# Mutating an antibody Fv against thioredoxin

This site on thioredoxin poses a mixed chemical problem. A tryptophan and a proline offer nonpolar surface, but acidic and basic side chains lie close by. A binder has to cover the nonpolar patch while compensating any charges it cuts off from water.

Thioredoxin sequence: MEQIKELTDEKLANITQNGRVVVEFSADWCPDCRFLEPFMPAIEQDFADAKFYNVDRDESIDIAKKLNIMGIPSFVVYQDGQEIGRLVNKDRKTKKEVEDFLRSLD

Starting Fv: VH: QVQLPESGPRLVKPSETLSLTCSVSGESITSRINFWTWIRQHPGKGLEWIGNIDKYEDTKYSPSLKTRLTISIDTSKNQFYLRLNSATAADTAVYYCARELAVKLRGRSSFLGPVVWGQGTTVTVSS VL: DIVMTQSPLSLPVTPGEPASISCRSSQSLLTIKGANLLDWYLQKPGQSPQLLIYLASRRASGVPDRFSGSGSGTYFTLKISRVEAEDVGVYYCMQTLQWPFTFGQGTKVEIK

Predicted structure:
Amino acid sequence: MEQIKELTDEKLANITQNGRVVVEFSADWCPDCRFLEPFMPAIEQDFADAKFYNVDRDESIDIAKKLNIMGIPSFVVYQDGQEIGRLVNKDRKTKKEVEDFLRSLD
Amino acid sequence: QVQLPESGPRLVKPSETLSLTCSVSGESITSRINFWTWIRQHPGKGLEWIGNIDKYEDTKYSPSLKTRLTISIDTSKNQFYLRLNSATAADTAVYYCARELAVKLRGRSSFLGPVVWGQGTTVTVSS
Amino acid sequence: DIVMTQSPLSLPVTPGEPASISCRSSQSLLTIKGANLLDWYLQKPGQSPQLLIYLASRRASGVPDRFSGSGSGTYFTLKISRVEAEDVGVYYCMQTLQWPFTFGQGTKVEIK
Repeated sequence: MEQIKELTDEKLANITQNGRVVVEFSADWCPDCRFLEPFMPAIEQDFADAKFYNVDRDESIDIAKKLNIMGIPSFVVYQDGQEIGRLVNKDRKTKKEVEDFLRSLD
Repeated sequence: QVQLPESGPRLVKPSETLSLTCSVSGESITSRINFWTWIRQHPGKGLEWIGNIDKYEDTKYSPSLKTRLTISIDTSKNQFYLRLNSATAADTAVYYCARELAVKLRGRSSFLGPVVWGQGTTVTVSS
Repeated sequence: DIVMTQSPLSLPVTPGEPASISCRSSQSLLTIKGANLLDWYLQKPGQSPQLLIYLASRRASGVPDRFSGSGSGTYFTLKISRVEAEDVGVYYCMQTLQWPFTFGQGTKVEIK
């Protein structure tokens, strides 16, 4: 998964303009993010038709706030530049919950 | 220097709501990456983490207390609060508020933990 | 929840002698980035807990260098190289790998 330290409006438009893109918002200190991290390689493999990016929410706080990312880890999914869904909440997320969410977008 | 005095009723009747206030001084409650935390200590026993809240009102609760617990924040008063419904004698404890600080350390290392504690307030749940 | 187990629970000491407290976790506290998410606290009589050691081995500001932490994974040790009278109190380990954060039972250090 490619890591983005500081996400801007321009960078977001660039990475999401073509195909299916999954953007994960997280932070290194975050316990719930650490819980999910070991499962992310398998999730990426199960959804290999999408590109996955990880954004540090605290280093990209302005755009996270603009997108209303209140809890982490959170996911926003784009198709050809348009947001098609999001999994944004304060709860711990399991591999199953993330995969169920990603499947629901088809 | 950040200080975290706790306040509220020291005696609570069974089945009533335990309510405490933590007043934050020396720093804005919205500064930095902070989690404003409640921890309690039962008589003659160890410490129990209760839960926290951040400036975005994102809360984390201990699973054992989750169904009775509300933590809230008032940024205009620089305060955060504990509400524990349906109190029982098992809730008798010293209650601490604390500041959990998220810190980026050298390179990619990060830390999150309670680094500043209030003085504690004793709450007794009894008839 | 991660269970933290301390040993011993009571530690009578003679001033000037070394002391050692162990802490064991029910799962590894080592992150994939190589950090051990284990803190040590001291609660002196009548006081709030205070942070002594974070990330298993880093001393908090103002903590004397007679305090040291070590260990990795599931087993951690706090050492006091030469106990002073002011070191009496209850020592707690705590994991910060996941919420809820959880504490050991405490080790009461007292002068014999």

The structures and binding effects described here are all computed, not measured. Numbering is sequential along each chain, and binder residues are labelled VH or VL. Each trial mutates the baseline, the best design so far, and is compared with it.

## Trial 1: VH D54->Y and S109->Y

Neither VH D54 nor VH S109 touches the target steadily. The predicted effect of making both tyrosine is much weaker binding, so the baseline stays. The mutant cannot be placed reliably on the target, leaving no contacts to explain why.

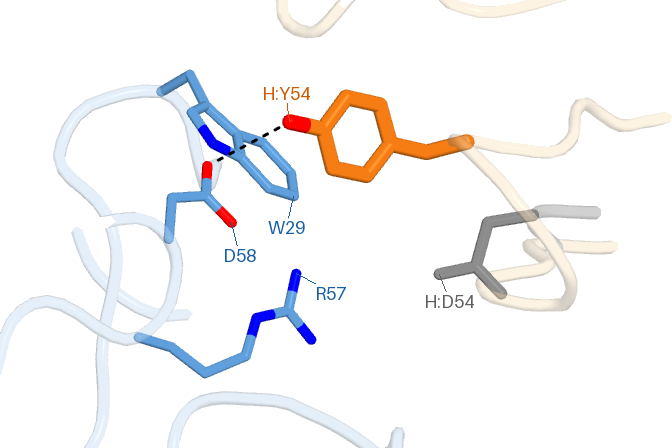
VH D54->Y with target W29, R57 and D58, showing the old side chain in gray, the new in orange and the target residues in blue. Each close-up shows one of several predicted models, with close polar atoms joined by dashes; the discussion ignores those that don't recur across predictions.

## Trial 2: VL L97->F and W99->Y

VL L97 grazes target P31, while VL W99 rests against it. With these mutations, the target is predicted to find the Fv a tighter partner, and both are kept.

VL Y99 still covers target P31 and adds a backbone hydrogen bond to target R92. VL F97 meets target R34 through packing and a backbone hydrogen bond. CDR-H3 contacts also shift, bringing VH F111 onto target W29 and P31. Either mutation could account for the gain.

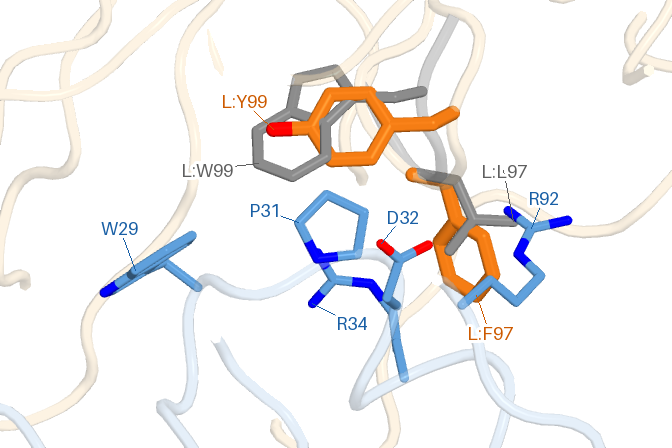
VL W99->Y and L97->F with target W29, P31, D32, R34 and R92.

## Trial 3: VH D54->Y and VL K33->R

VH D54 brushes target R57, and VL K33 forms a salt bridge with target D28. The mutant is modelled to bind more loosely and is set aside.

VH Y54 lies against target W29, R57 and D58, hydrogen-bonding to the last, and VL R33 pairs with target E37 instead. Losses elsewhere, including VH Y56 against target I61, may offset these gains, but the contacts give no clear explanation.

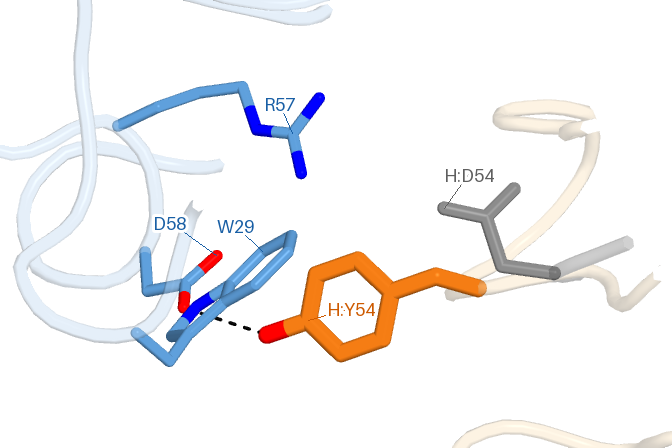
VH D54->Y with target W29, R57 and D58.

## Trial 4: VH D54->Y and F111->L, VL Q98->E

VH D54 skims target R57, VH F111 covers target W29 and P31, and VL Q98 leans on target R92. The bottom line is improved predicted binding, and all three mutations are kept.

VL E98 forms a salt bridge with target R92. VH Y54 contacts target R57 and hydrogen-bonds to target D58, while VH L111 stays on target W29. Charge pairing and tyrosine's longer reach plausibly help, though neither is isolated.

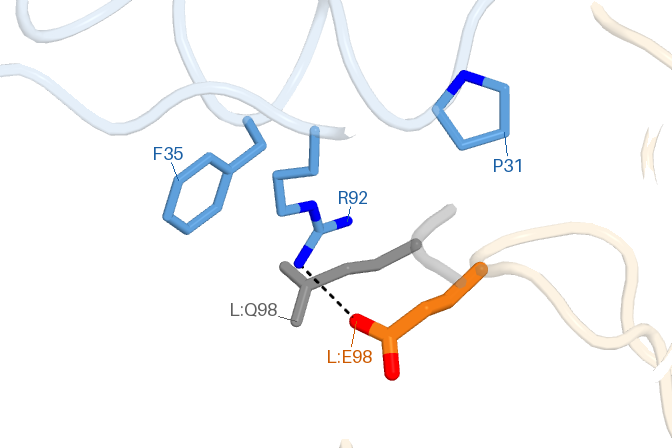
VL Q98->E with target P31, F35 and R92.

## Trial 5: VL I32->V, L37->D and E98->K

VL I32 has no stable contact, VL L37 grazes target R34, and VL E98 pairs with target R92. Against the baseline, the prediction is far worse, so nothing is kept.

VL V32 reaches target P38 and VL D37 forms a salt bridge with target R34, but VL K98 puts a positive charge beside target R92. Turning that attraction into repulsion is the likeliest cost.

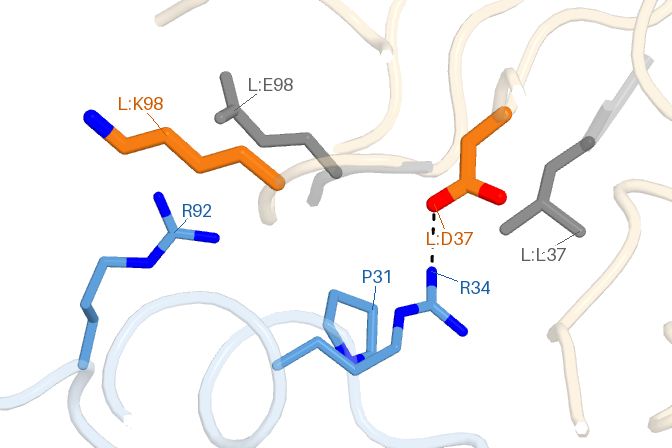
VL E98->K and L37->D with target P31, R34 and R92.

## Trial 6: VH S109->L and L111->A

Both original residues sit against target W29. With these mutations, the Fv's modelled hold loosens sharply, and the baseline stands. No dependable complex emerges. Alanine may be too small to cover the tryptophan, although the new leucine could also be responsible.

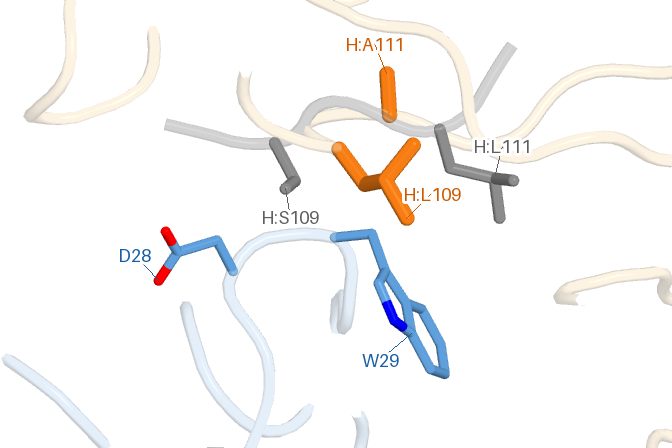
VH S109->L and L111->A with target D28 and W29.

## Trial 7: VH G107->H and S109->Y, VL Y99->V

VH G107 brushes target D28, VH S109 contacts target W29, and VL Y99 covers target P31. The expected effect is much weaker binding, and the set is dropped. The binding geometry is too uncertain to show which mutation matters.

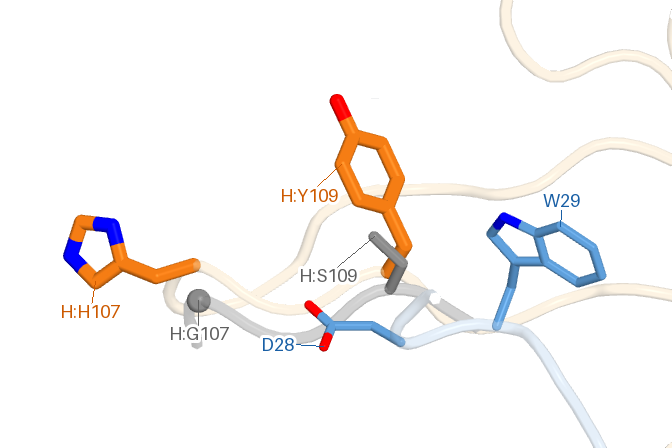
VH S109->Y and G107->H with target D28 and W29.

## Trial 8: VH S110->T and VL Y99->V

VH S110 only just reaches target W29, and VL Y99 rests on target P31. The target is predicted to find this mutant a far looser partner, so the baseline remains.

VH T110 makes no steady contact, and VL V99 still meets target P31. This trial and the previous one share the valine and both fare badly, suggesting that it cannot replace an aromatic ring against proline, though neither tests it alone.

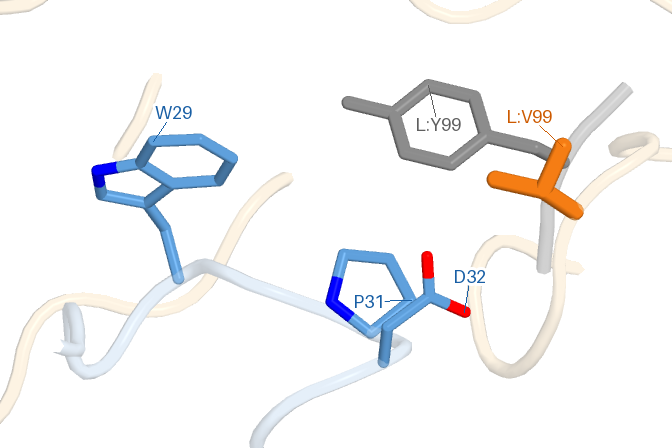
VL Y99->V with target W29, P31 and D32.

## Trial 9: VH E57->G

VH E57, in CDR-H2, makes a backbone hydrogen bond to target K90. The glycine variant is computed to bind more tightly and becomes the baseline.

VH G57 hardly contacts target K90, but VH I33 and Y54 settle onto target W29, and VH Y56 onto target D58, as a few other contacts lapse. Glycine's flexibility may let the loop seat its neighbours better.

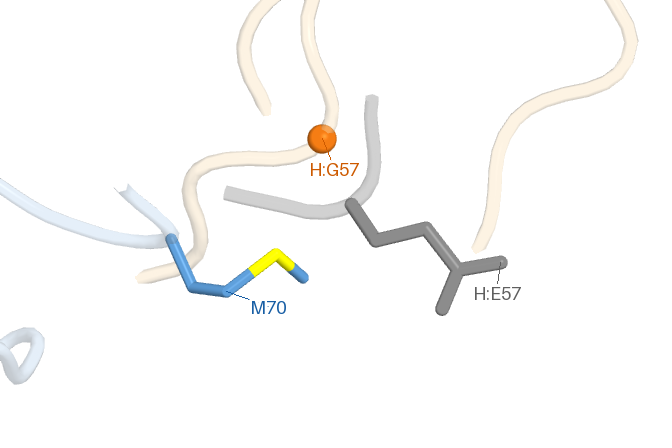
VH E57->G with target M70.

## Trial 10: VH Y56->V

VH Y56 lies across target D58 and I61. The verdict on valine is poorer predicted binding, so tyrosine stays.

VH V56 retains only target I61, and VH Y54 loses its packing against target W29. The short, branched side chain probably cannot span the surface that the ring covers.

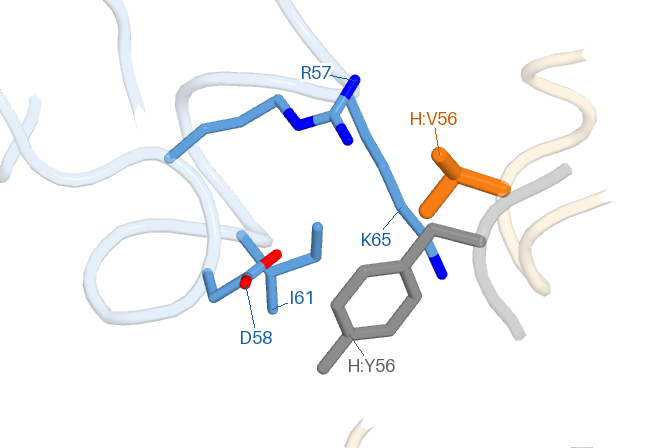
VH Y56->V with target R57, D58, I61 and K65.

## Trial 11: VL L37->E and F101->W

VL L37 skims target R34, and VL F101 sits against target P31. Relative to the baseline, the computed result is better, and both mutations are carried forward.

VL E37 forms a salt bridge with target R34. VL W101 only grazes target P31, which VH L111 now covers. The charge pair is a plausible source of the gain, but the tryptophan may contribute indirectly.

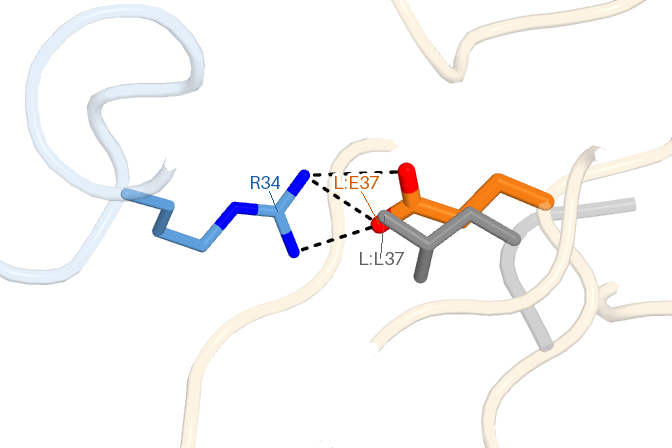
VL L37->E with target R34.

## Trial 12: VH I33->K, Y54->D and T59->P

VH I33 rests on target W29. VH Y54 packs and hydrogen-bonds with target W29 and D58, and VH T59 hydrogen-bonds to target K90. With these mutations the predicted hold loosens greatly, and none is kept.

VH D54 gains a salt bridge to target R57, but VH K33 and P59 make only glancing contacts. One ion pair apparently cannot repay the lost packing and hydrogen bonds.

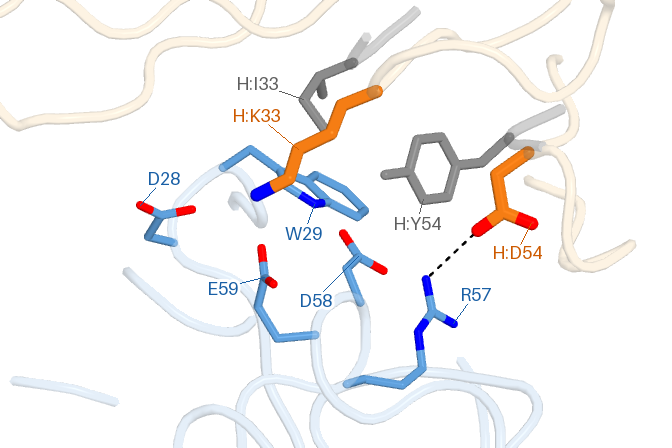
VH Y54->D and I33->K with target D28, W29, R57, D58 and E59.

## Trial 13: VH S109->D, VL E37->I and E98->Q

VH S109 contacts target W29 and hydrogen-bonds to target D28. VL E37 and E98 pair with target R34 and R92, respectively. The predicted effect is weaker binding, so the baseline stays.

VH D109 brings a negative charge close to target D28. VL I37 loses steady contact, and VL Q98 trades its salt bridge for a hydrogen bond. All three changes plausibly worsen the charge match.

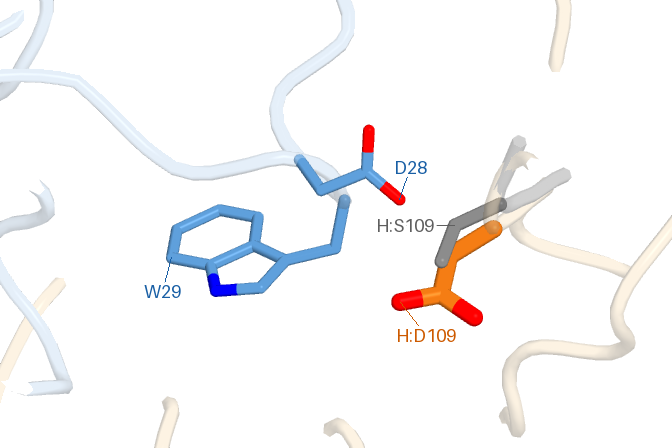
VH S109->D with target D28 and W29.

## Trial 14: VH L101->A and S109->Y, VL K33->R

VH L101 and VL K33 have no stable target contact in this baseline, while VH S109 lies against target D28 and W29. The target is expected to find this mutant a tighter partner, and all three mutations are kept.

VL R33 forms salt bridges with target D28 and E37, hydrogen-bonds to the former's backbone and leans on target R34. VH Y109 preserves serine's packing and backbone hydrogen bond, and VH A101 makes no steady contact. Arginine's ability to engage several partners may explain the gain. Yet VL K33->R and VH S109->Y both appear in earlier unfavorable combinations, so their value seems to depend on context.

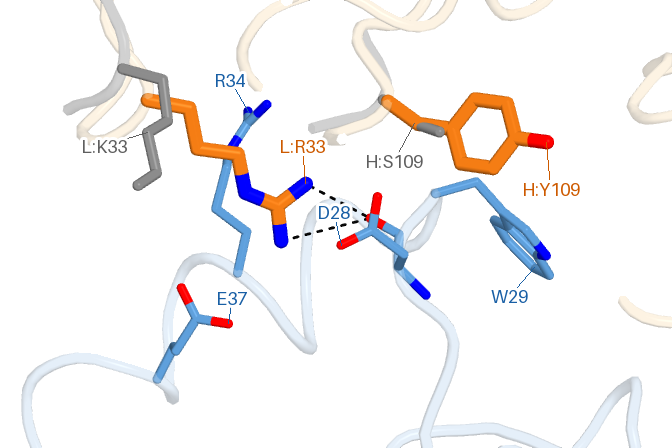
VH S109->Y and VL K33->R with target D28, W29, R34 and E37.

## Trial 15: VH Y54->D and VL I32->L

VH Y54 packs and hydrogen-bonds with target W29 and D58, and VL I32 rests on target R34. The upshot is much poorer predicted binding, and the baseline stands.

No reliable complex is available to inspect. Both trials that remove VH Y54 fare badly, which points to the lost tyrosine without isolating it.

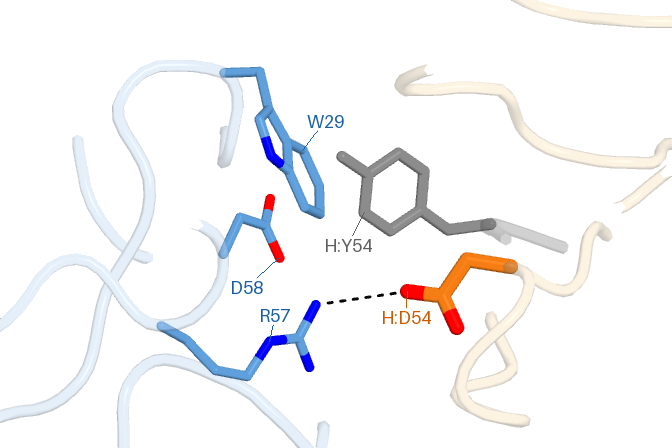
VH Y54->D with target W29, R57 and D58.

## The resulting design

The best design comes from trial 14 and is predicted to bind far better than the start. It carries VH D54->Y, E57->G, L101->A, S109->Y and F111->L, with VL K33->R, L37->E, L97->F, Q98->E, W99->Y and F101->W.

Final Fv: VH: QVQLPESGPRLVKPSETLSLTCSVSGESITSRINFWTWIRQHPGKGLEWIGNIYKYGDTKYSPSLKTRLTISIDTSKNQFYLRLNSATAADTAVYYCAREAAVKLRGRYSLLGPVVWGQGTTVTVSS VL: DIVMTQSPLSLPVTPGEPASISCRSSQSLLTIRGANELDWYLQKPGQSPQLLIYLASRRASGVPDRFSGSGSGTYFTLKISRVEAEDVGVYYCMQTFEYPWTFGQGTKVEIK

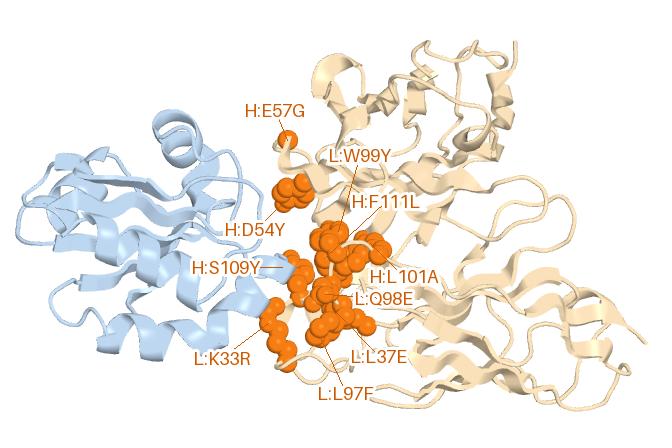
The whole final complex, with the target in pale blue, the binder in pale orange and the side chains that differ from the start as orange spheres.

## What this target wants from a binder

The predictions favor aromatic and aliphatic cover for the nonpolar patch. VH I33, F35, Y54, Y109 and L111 surround target W29, while VH L111 and VL Y99 cover target P31. The two single-mutation trials support tyrosine at VH 56, spanning target D58 and I61, and glycine beside it at VH 57.

Around that patch, they favor complementary charges. Glutamates at VL 37 and 98 face target R34 and R92, and arginines at VL 33 and VH 108 face target D28 and E37. VH K60 pairs with target D32, and VH D58 with target R57.

They disfavor a positive charge at VL 98, a negative one at VH 109, and smaller side chains at VH 54, VH 56, VH 111 or VL 99. Apart from VH 56, these warnings are inferred from combined mutations.